User: My target is a bacterial DUF5615 domain-containing protein: MKWLADENIPLTSVKLLRQAGHDIASISESQPGLPDHKVLELAHRKELALLTFDRDFGELIFRQRLPCPPAVVYLRFVPANPGEPAQVVQAMLECLETLEGQFIVLDRDSFRKRALPEC

The starting minibinder is: NDEEMKKLIEEKVEKLKKVPEKDIEEGFLGIIFWLRVRYMIINDDEKFKEHLKYFLEKFKEEFPEYYDKIVNQ

Co-folded model of the target and the binder:
Amino acid sequence: MKWLADENIPLTSVKLLRQAGHDIASISESQPGLPDHKVLELAHRKELALLTFDRDFGELIFRQRLPCPPAVVYLRFVPANPGEPAQVVQAMLECLETLEGQFIVLDRDSFRKRALPEC
Amino acid sequence: NDEEMKKLIEEKVEKLKKVPEKDIEEGFLGIIFWLRVRYMIINDDEKFKEHLKYFLEKFKEEFPEYYDKIVNQ
Repeated sequence: MKWLADENIPLTSVKLLRQAGHDIASISESQPGLPDHKVLELAHRKELALLTFDRDFGELIFRQRLPCPPAVVYLRFVPANPGEPAQVVQAMLECLETLEGQFIVLDRDSFRKRALPEC
Repeated sequence: NDEEMKKLIEEKVEKLKKVPEKDIEEGFLGIIFWLRVRYMIINDDEKFKEHLKYFLEKFKEEFPEYYDKIVNQ
């Protein structure tokens, strides 16, 4: 699974996920300031699982019906430190066999899955 | 403490009995996720394993067919 971290994902967490063996690109590193609809377009075109704190991606996907990436992980908590997002994502990945076709709302202590619309 | 965690695990398994059958597996994984995050943050893998074992025992008691299905897939 190849990943795209939105700009709001701390670089500390991006680096921790890379150290854990994940293939992850970061908007902060490559294209800072890229608006959400362009981030979504990039993730769709490059077939990258999107990691973000921004709730607006749900609107773009489910209401506006923009083409979606293979998976979206929406983090819905305030991180206590820059490494916590990586820890929570890694715990989720230990529990789920696949993210393919899913929009996941990830709280610190729970998750919910919602099927992505067909693109 | 250990007793509080066991009580919380029991409460989560009890609530899982009230969940629609189609959602039981997601609820099971959600409880494992809750345990994993809790003990990952305090860096205590041994406590995680201990309480995961307790949860699995309680889940097996209440959902034996689902336990077999999840384990034997």

How does it sit on the target?

Reply: All structures and outcomes here are computed, with each mutation's effect inferred from a predicted complex rather than measured. The binder lays its second helix where a target helix meets a pair of strands. Binder Phe33 nestles among target Val88, Ala91, Met92, Cys95, Leu106, Asp109, Ser110 and Phe111. Binder Arg36 rests on target Ala91 and forms a salt bridge with Glu94. Nearby, the binder's Ile32 touches target Cys95, its Val37 meets target Arg108, and its Met40 covers target Gln87 and Ala91.

User: What do E26V, L29E and F33L do together?

Reply: Binder Glu26 grazes target Phe111 and Lys113, Leu29 grazes target Cys95, Leu96 and Phe111, and Phe33 fills the pocket just described. The variant ranks about level with the start, which remains the current lead. Its pose differs, however: Leu33 meets target Glu84 and Val88, while Val26 and Glu29 make no lasting contact. The tie therefore doesn't show that leucine suits the original pocket.

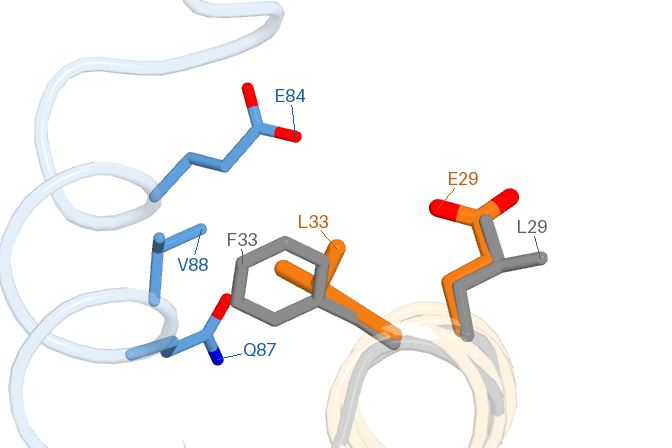
F33L and L29E near target Glu84, Gln87 and Val88, with the old binder overlaid on the new pose, old side chains gray, new ones orange and target residues blue. These views use one predicted model apiece and draw its polar contacts as dashes; only those that persist from model to model count as bonds in the text.

User: And M40I?

Reply: Binder Met40 lies against target Gln87 and Ala91. The mutation is predicted to be neutral and isn't kept. Ile40 retains only Gln87, suggesting that the Ala91 contact here is dispensable.

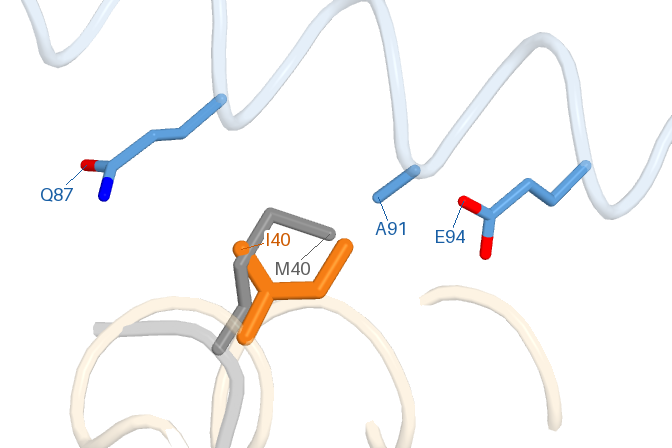
M40I beside target Gln87, Ala91 and Glu94.

User: What about F33A?

Reply: Binder Phe33 reaches from the target helix to its strands. With alanine, predicted affinity is far lower, and no reliable placement emerges. A methyl group probably leaves most of this largely nonpolar pocket empty.

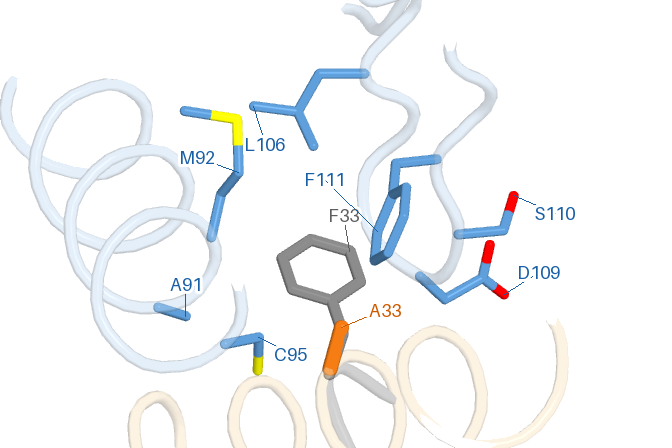
F33A overlaid on the earlier pose, among target Met92, Cys95, Leu106 and Phe111.

User: How does I32M fare?

Reply: Binder Ile32 leans on target Cys95. The ranking hardly moves, so the current lead stands. Met32 only brushes Cys95, and binder Phe33 trades that residue for target Arg108. Meanwhile, binder Arg36 adds packing against target Glu94, and Met40 against target Gln90. These small shifts may cancel out.

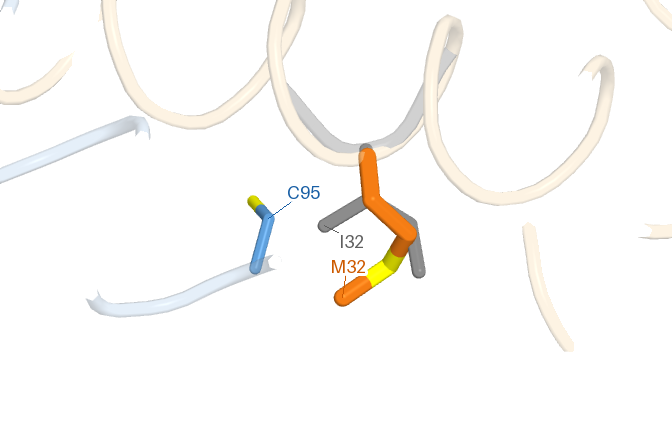
I32M next to target Cys95.

User: What happens with G30N?

Reply: Binder Gly30 scarcely reaches target Phe111. The variant is predicted to bind far better and becomes the current lead. Asn30 fits against target Ser110 and Phe111 and hydrogen-bonds to the Phe111 backbone, while binder Leu29 settles onto Phe111 too. The short amide likely anchors the helix to an exposed strand edge.

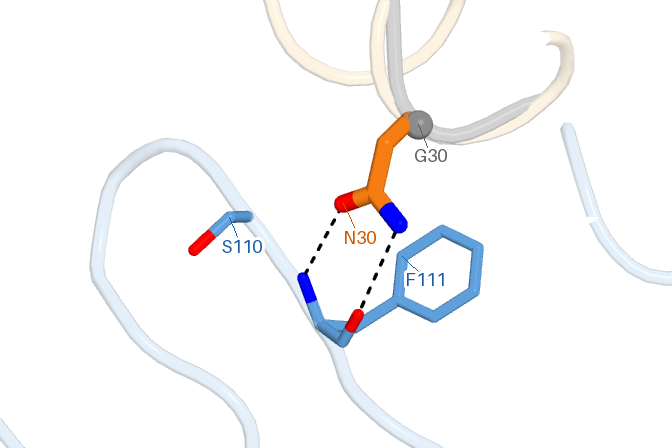
G30N beside target Ser110 and Phe111.

User: What about E26Y, L29V and R36E on that background?

Reply: Binder Glu26 now hydrogen-bonds to the backbone of target Lys113, Leu29 touches target Phe111, and Arg36 meets target Ala91 and Glu94. This combination ranks far worse and has no dependable pose. Turning the salt bridge with Glu94 into a pair of like charges could be responsible, but the mutations aren't separated.

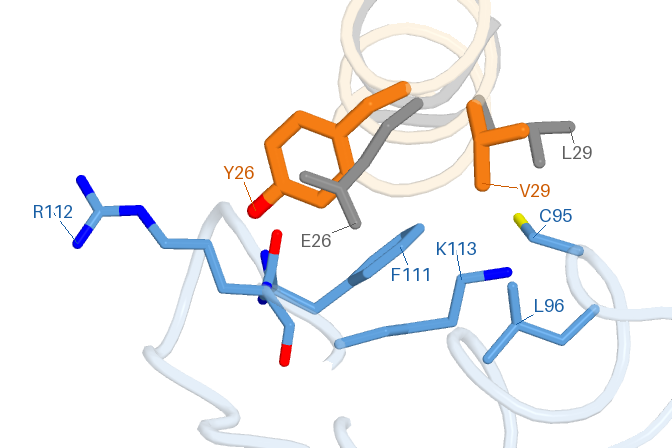
E26Y and L29V overlaid on the earlier pose, near target Leu96, Phe111 and Lys113.

User: And E26D, L29V and F33V?

Reply: Binder Glu26 holds the target's Lys113 backbone, while Leu29 and the pocket-filling Phe33 share target Phe111. The calculation strongly disfavors the variant and cannot place it with confidence. Each side chain shrinks, so lost reach and lost packing may both contribute.

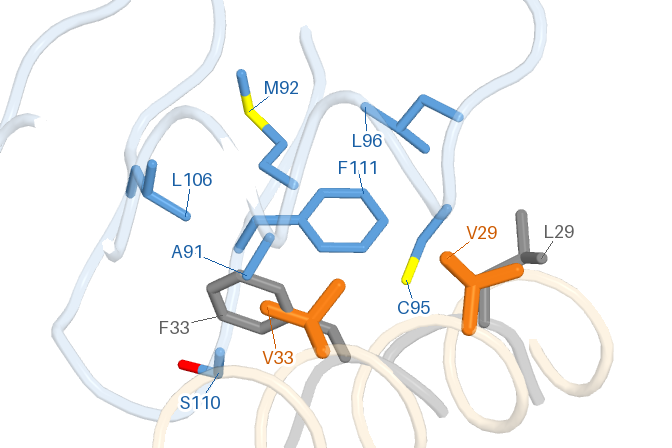
F33V and L29V near target Met92, Cys95, Leu96 and Phe111.

User: What does L29W do alone?

Reply: Binder Leu29 rests against target Phe111. Tryptophan is predicted to bind worse. It contacts target Cys95 instead, and binder Glu26 loses its hydrogen bond to target Lys113. The bulky ring may nudge this end of the helix off the strand.

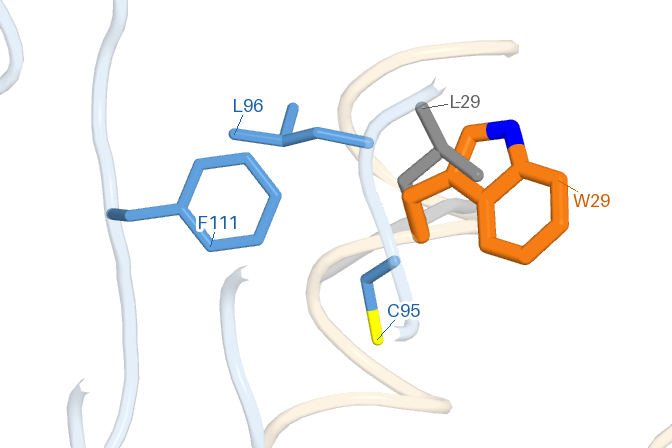
L29W near target Cys95, Leu96 and Phe111.

User: How about N30G, N43E and Y66E?

Reply: Binder Asn30 engages target Ser110 and Phe111, whereas Asn43, in a binder loop, and Tyr66, in its fourth helix, have no persistent target partner. Predicted affinity falls sharply, and the pose becomes uncertain. Losing the Asn30 hydrogen bond probably matters, though the starting design docks with glycine there, so the added glutamates may also play a part.

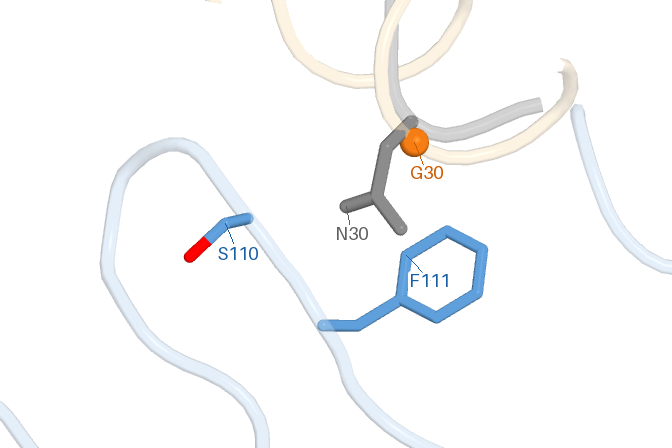
N30G beside target Ser110 and Phe111.

User: And L8K?

Reply: Leu8, in the binder's first helix, has no regular contact with the target. The variant ranks about the same and isn't carried forward. Lys8 also stays clear of the target, which probably explains the tolerance.

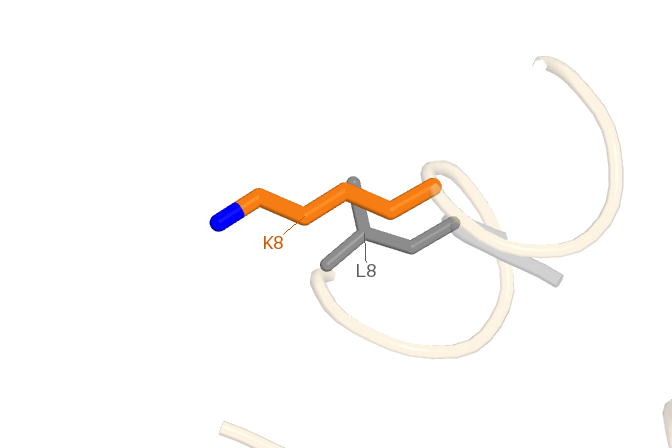
L8K, with no target residue near enough to draw.

User: What comes of E26L, F33I and R36L?

Reply: Binder Glu26 bonds to target Lys113, Phe33 occupies the pocket, and Arg36 pairs with target Glu94. Together the mutations are predicted to be highly deleterious, leaving no credible docking arrangement. Leucines can supply neither polar interaction, and isoleucine lacks the broad ring, but each one's share is unknown.

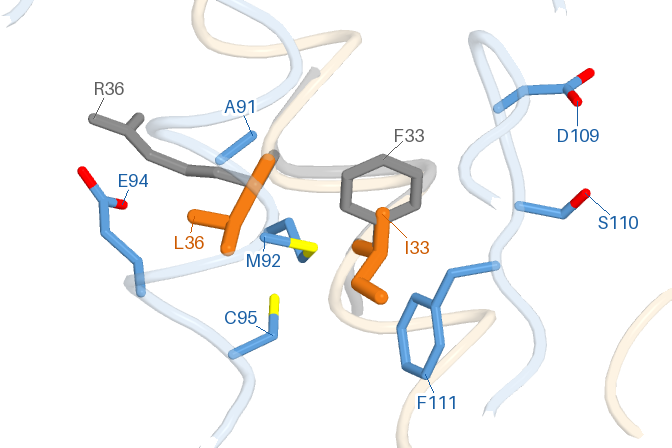
F33I and R36L overlaid on the earlier pose, near target Ala91, Met92, Glu94 and Phe111.

User: And F33S, R36V and M40N?

Reply: Binder Phe33, Arg36 and Met40 surround target Ala91, with Met40 also reaching target Gln87 and Gln90. The variant ranks far below the current lead, and its position is unresolved. Shortening all three plausibly strips away much of the packing along with the salt bridge.

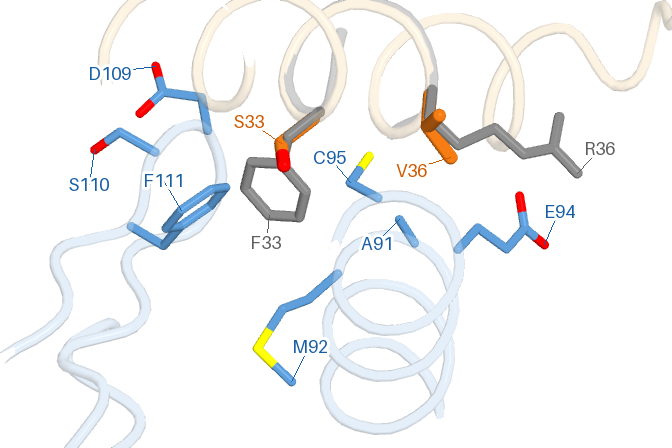
F33S and R36V overlaid on the earlier pose, near target Ala91, Glu94, Cys95 and Phe111.

User: What does N30Q do?

Reply: Binder Asn30 touches target Ser110 and Phe111, bonding to the latter's backbone. Glutamine is predicted to bind far worse. It keeps the bond and packing with Phe111 but loses Ser110. Binder Glu26 also lets go of target Lys113, and Leu29 of target Phe111. The extra methylene seems to preserve one hydrogen bond at the expense of the surrounding fit.

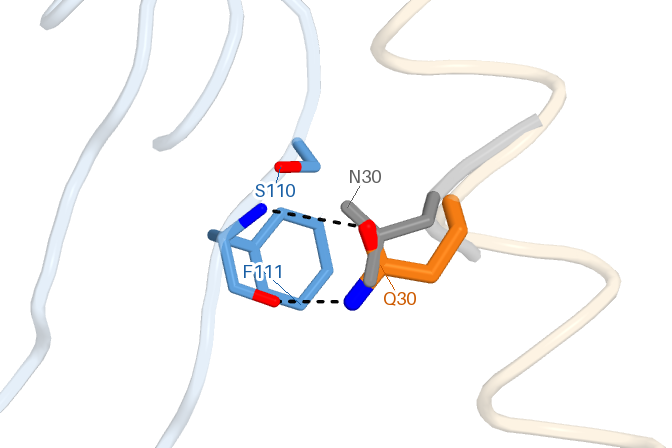
N30Q beside target Ser110 and Phe111.

User: How does F33R compare?

Reply: The neighbors of binder Phe33 include target Met92, Leu106 and Phe111. Arginine is heavily disfavored by the calculation and yields no trustworthy pose. Although it is large, burying its charge among nonpolar side chains is probably costly.

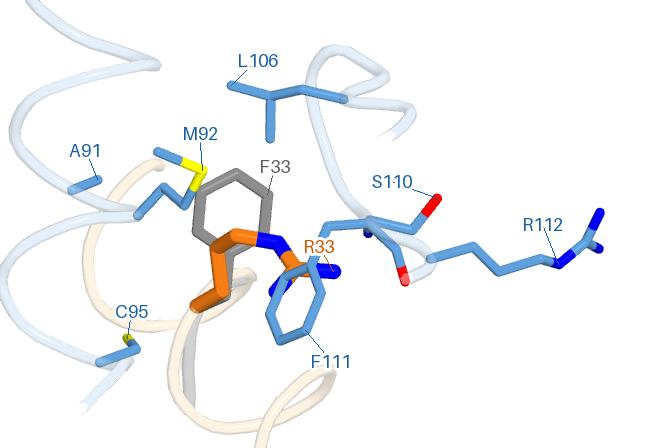
F33R overlaid on the earlier pose, among target Met92, Leu106, Phe111 and Arg112.

User: What about E26A, N30S and M40Y?

Reply: Binder Glu26 and Asn30 bond to the target backbone at Lys113 and Phe111, and Met40 spans target Gln87, Gln90 and Ala91. Predicted affinity is much lower, with no well-defined placement. Alanine cannot make the side-chain bond, serine may fall short, and tyrosine may crowd the target helix, though none can be singled out.

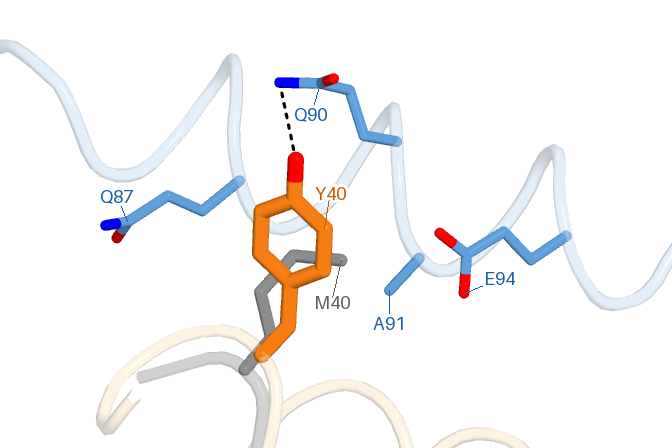
M40Y near target Gln87, Gln90, Ala91 and Glu94.

User: And D2S, I24F and I41M?

Reply: Binder Asp2 and Ile24 make no sustained target contact, and Ile41 just skims target Gln87. This variant ranks better, so all three mutations enter the current lead. Met41 lies against target Glu84 and Gln87, while Ser2 and Phe24 remain off the interface. Methionine's longer, flexible chain is a plausible cause, but no variant isolates it.

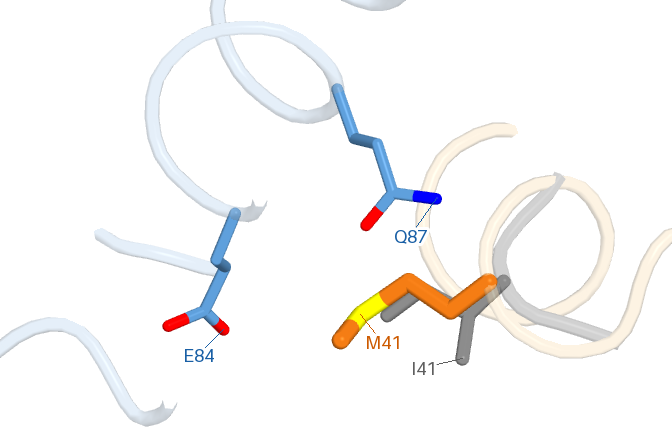
I41M beside target Glu84 and Gln87.

User: From there, what do I32L, F33I and M41I do?

Reply: Binder Ile32 touches target Cys95, Phe33 fills its pocket, and Met41 meets target Glu84 and Gln87. The variant is predicted to bind much worse. Leu32 keeps Cys95, but Ile33 reaches only target Met92, Cys95 and Phe111, and Ile41 only Glu84. Binder Leu29, Trp34 and Arg36 pick up target Leu96, Asp109 and Cys95, respectively, apparently too little to offset the thinner packing.

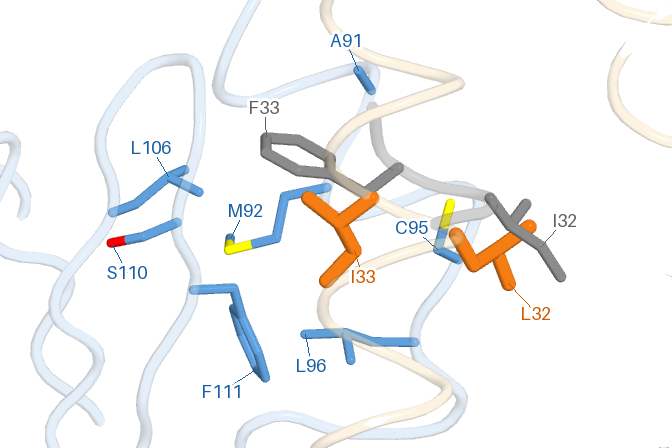
F33I and I32L near target Met92, Cys95, Leu106 and Phe111.

User: How about L29D, I32Y and V37I?

Reply: In the current lead, binder Leu29 lightly brushes target Cys95, Leu96 and Phe111, Ile32 sits on target Cys95, and Val37 grazes target Ala91 and Arg108. The set ranks far worse. Asp29 meets target Phe111, Tyr32 keeps Cys95, and Ile37 contacts target Val88 and Ala91, while binder Met40 loses target Gln90. The contacts alone don't explain so large a drop, though aspartate's charge may be unwelcome in that nonpolar patch.

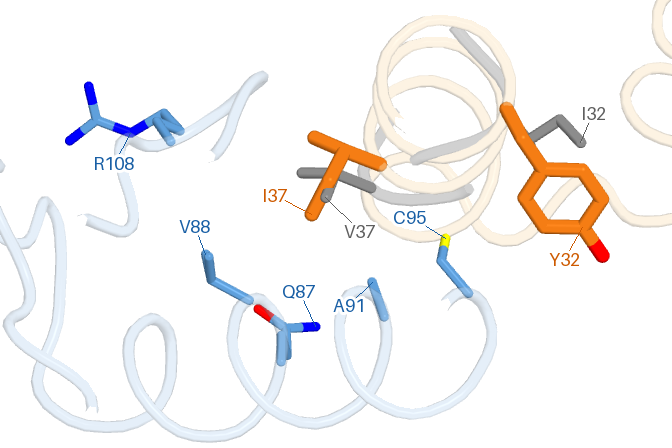
V37I and I32Y near target Val88, Ala91, Cys95 and Arg108.

User: And N30M?

Reply: Binder Asn30 combines packing against target Ser110 and Phe111 with its backbone hydrogen bond. Methionine is predicted to be strongly deleterious. It touches both residues but loses the bond, and binder Glu26, Ile32 and Met40 lose their holds on target Lys113, Cys95 and Gln90, respectively. Taken with glutamine and glycine, this suggests that both length and hydrogen bonding matter here.

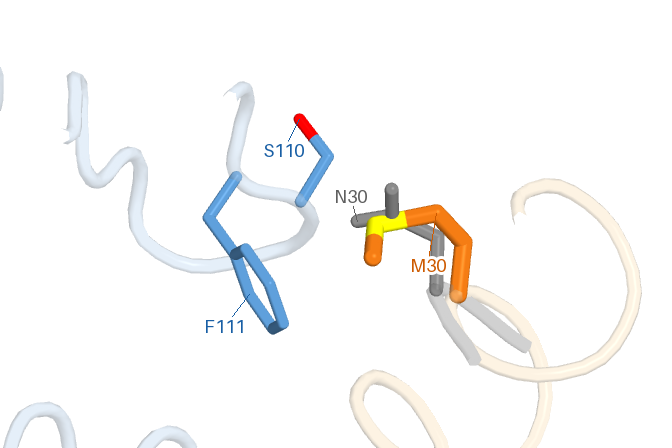
N30M beside target Ser110 and Phe111.

User: Which design ranks best overall?

Reply: The design carrying D2S, I24F, G30N and I41M ranks far better than the start and has a confidently predicted interface.

Its sequence is: NSEEMKKLIEEKVEKLKKVPEKDFEEGFLNIIFWLRVRYMMINDDEKFKEHLKYFLEKFKEEFPEYYDKIVNQ

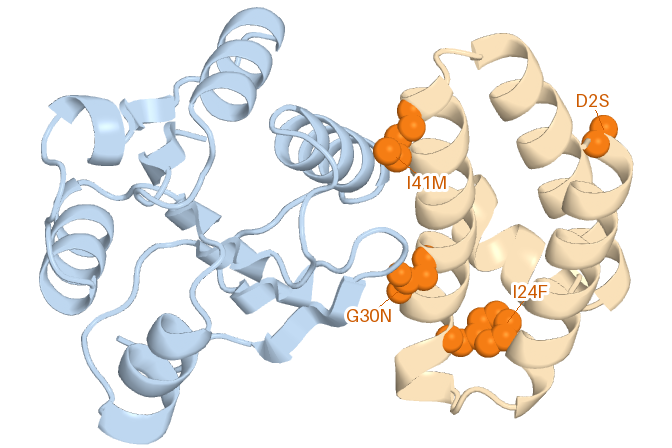
The whole final complex, with the target pale blue, the binder pale orange and side chains that differ from the start as orange spheres.

User: So what does this target want from a binder?

Reply: The predictions favor a helix that fills the pocket between the target's helix and strands while hydrogen-bonding to the strand backbone. The clearest preferences are at binder position 33, for phenylalanine's large nonpolar ring, and position 30, for asparagine's short amide facing target Phe111.

The supporting positions are less firmly established. Binder Glu26 bonds to the target's Lys113 backbone, and Arg36 offers a positive charge to target Glu94. Isoleucine and methionine rank alike at binder positions 32 and 40. Binder Met41 extends the interface to target Glu84, though its predicted benefit can't be separated from those of Ser2 and Phe24.

On the binder, the predictions disfavor alanine or arginine at 33, glycine or the longer glutamine and methionine at 30, and tryptophan at 29. Combinations that put serine, valine or isoleucine at 33, or replace Arg36, also rank far worse, and the variant with Leu33 holds level in a different pose. The favored pattern keeps the ring in its pocket and the polar side chains matched to the distance they must span.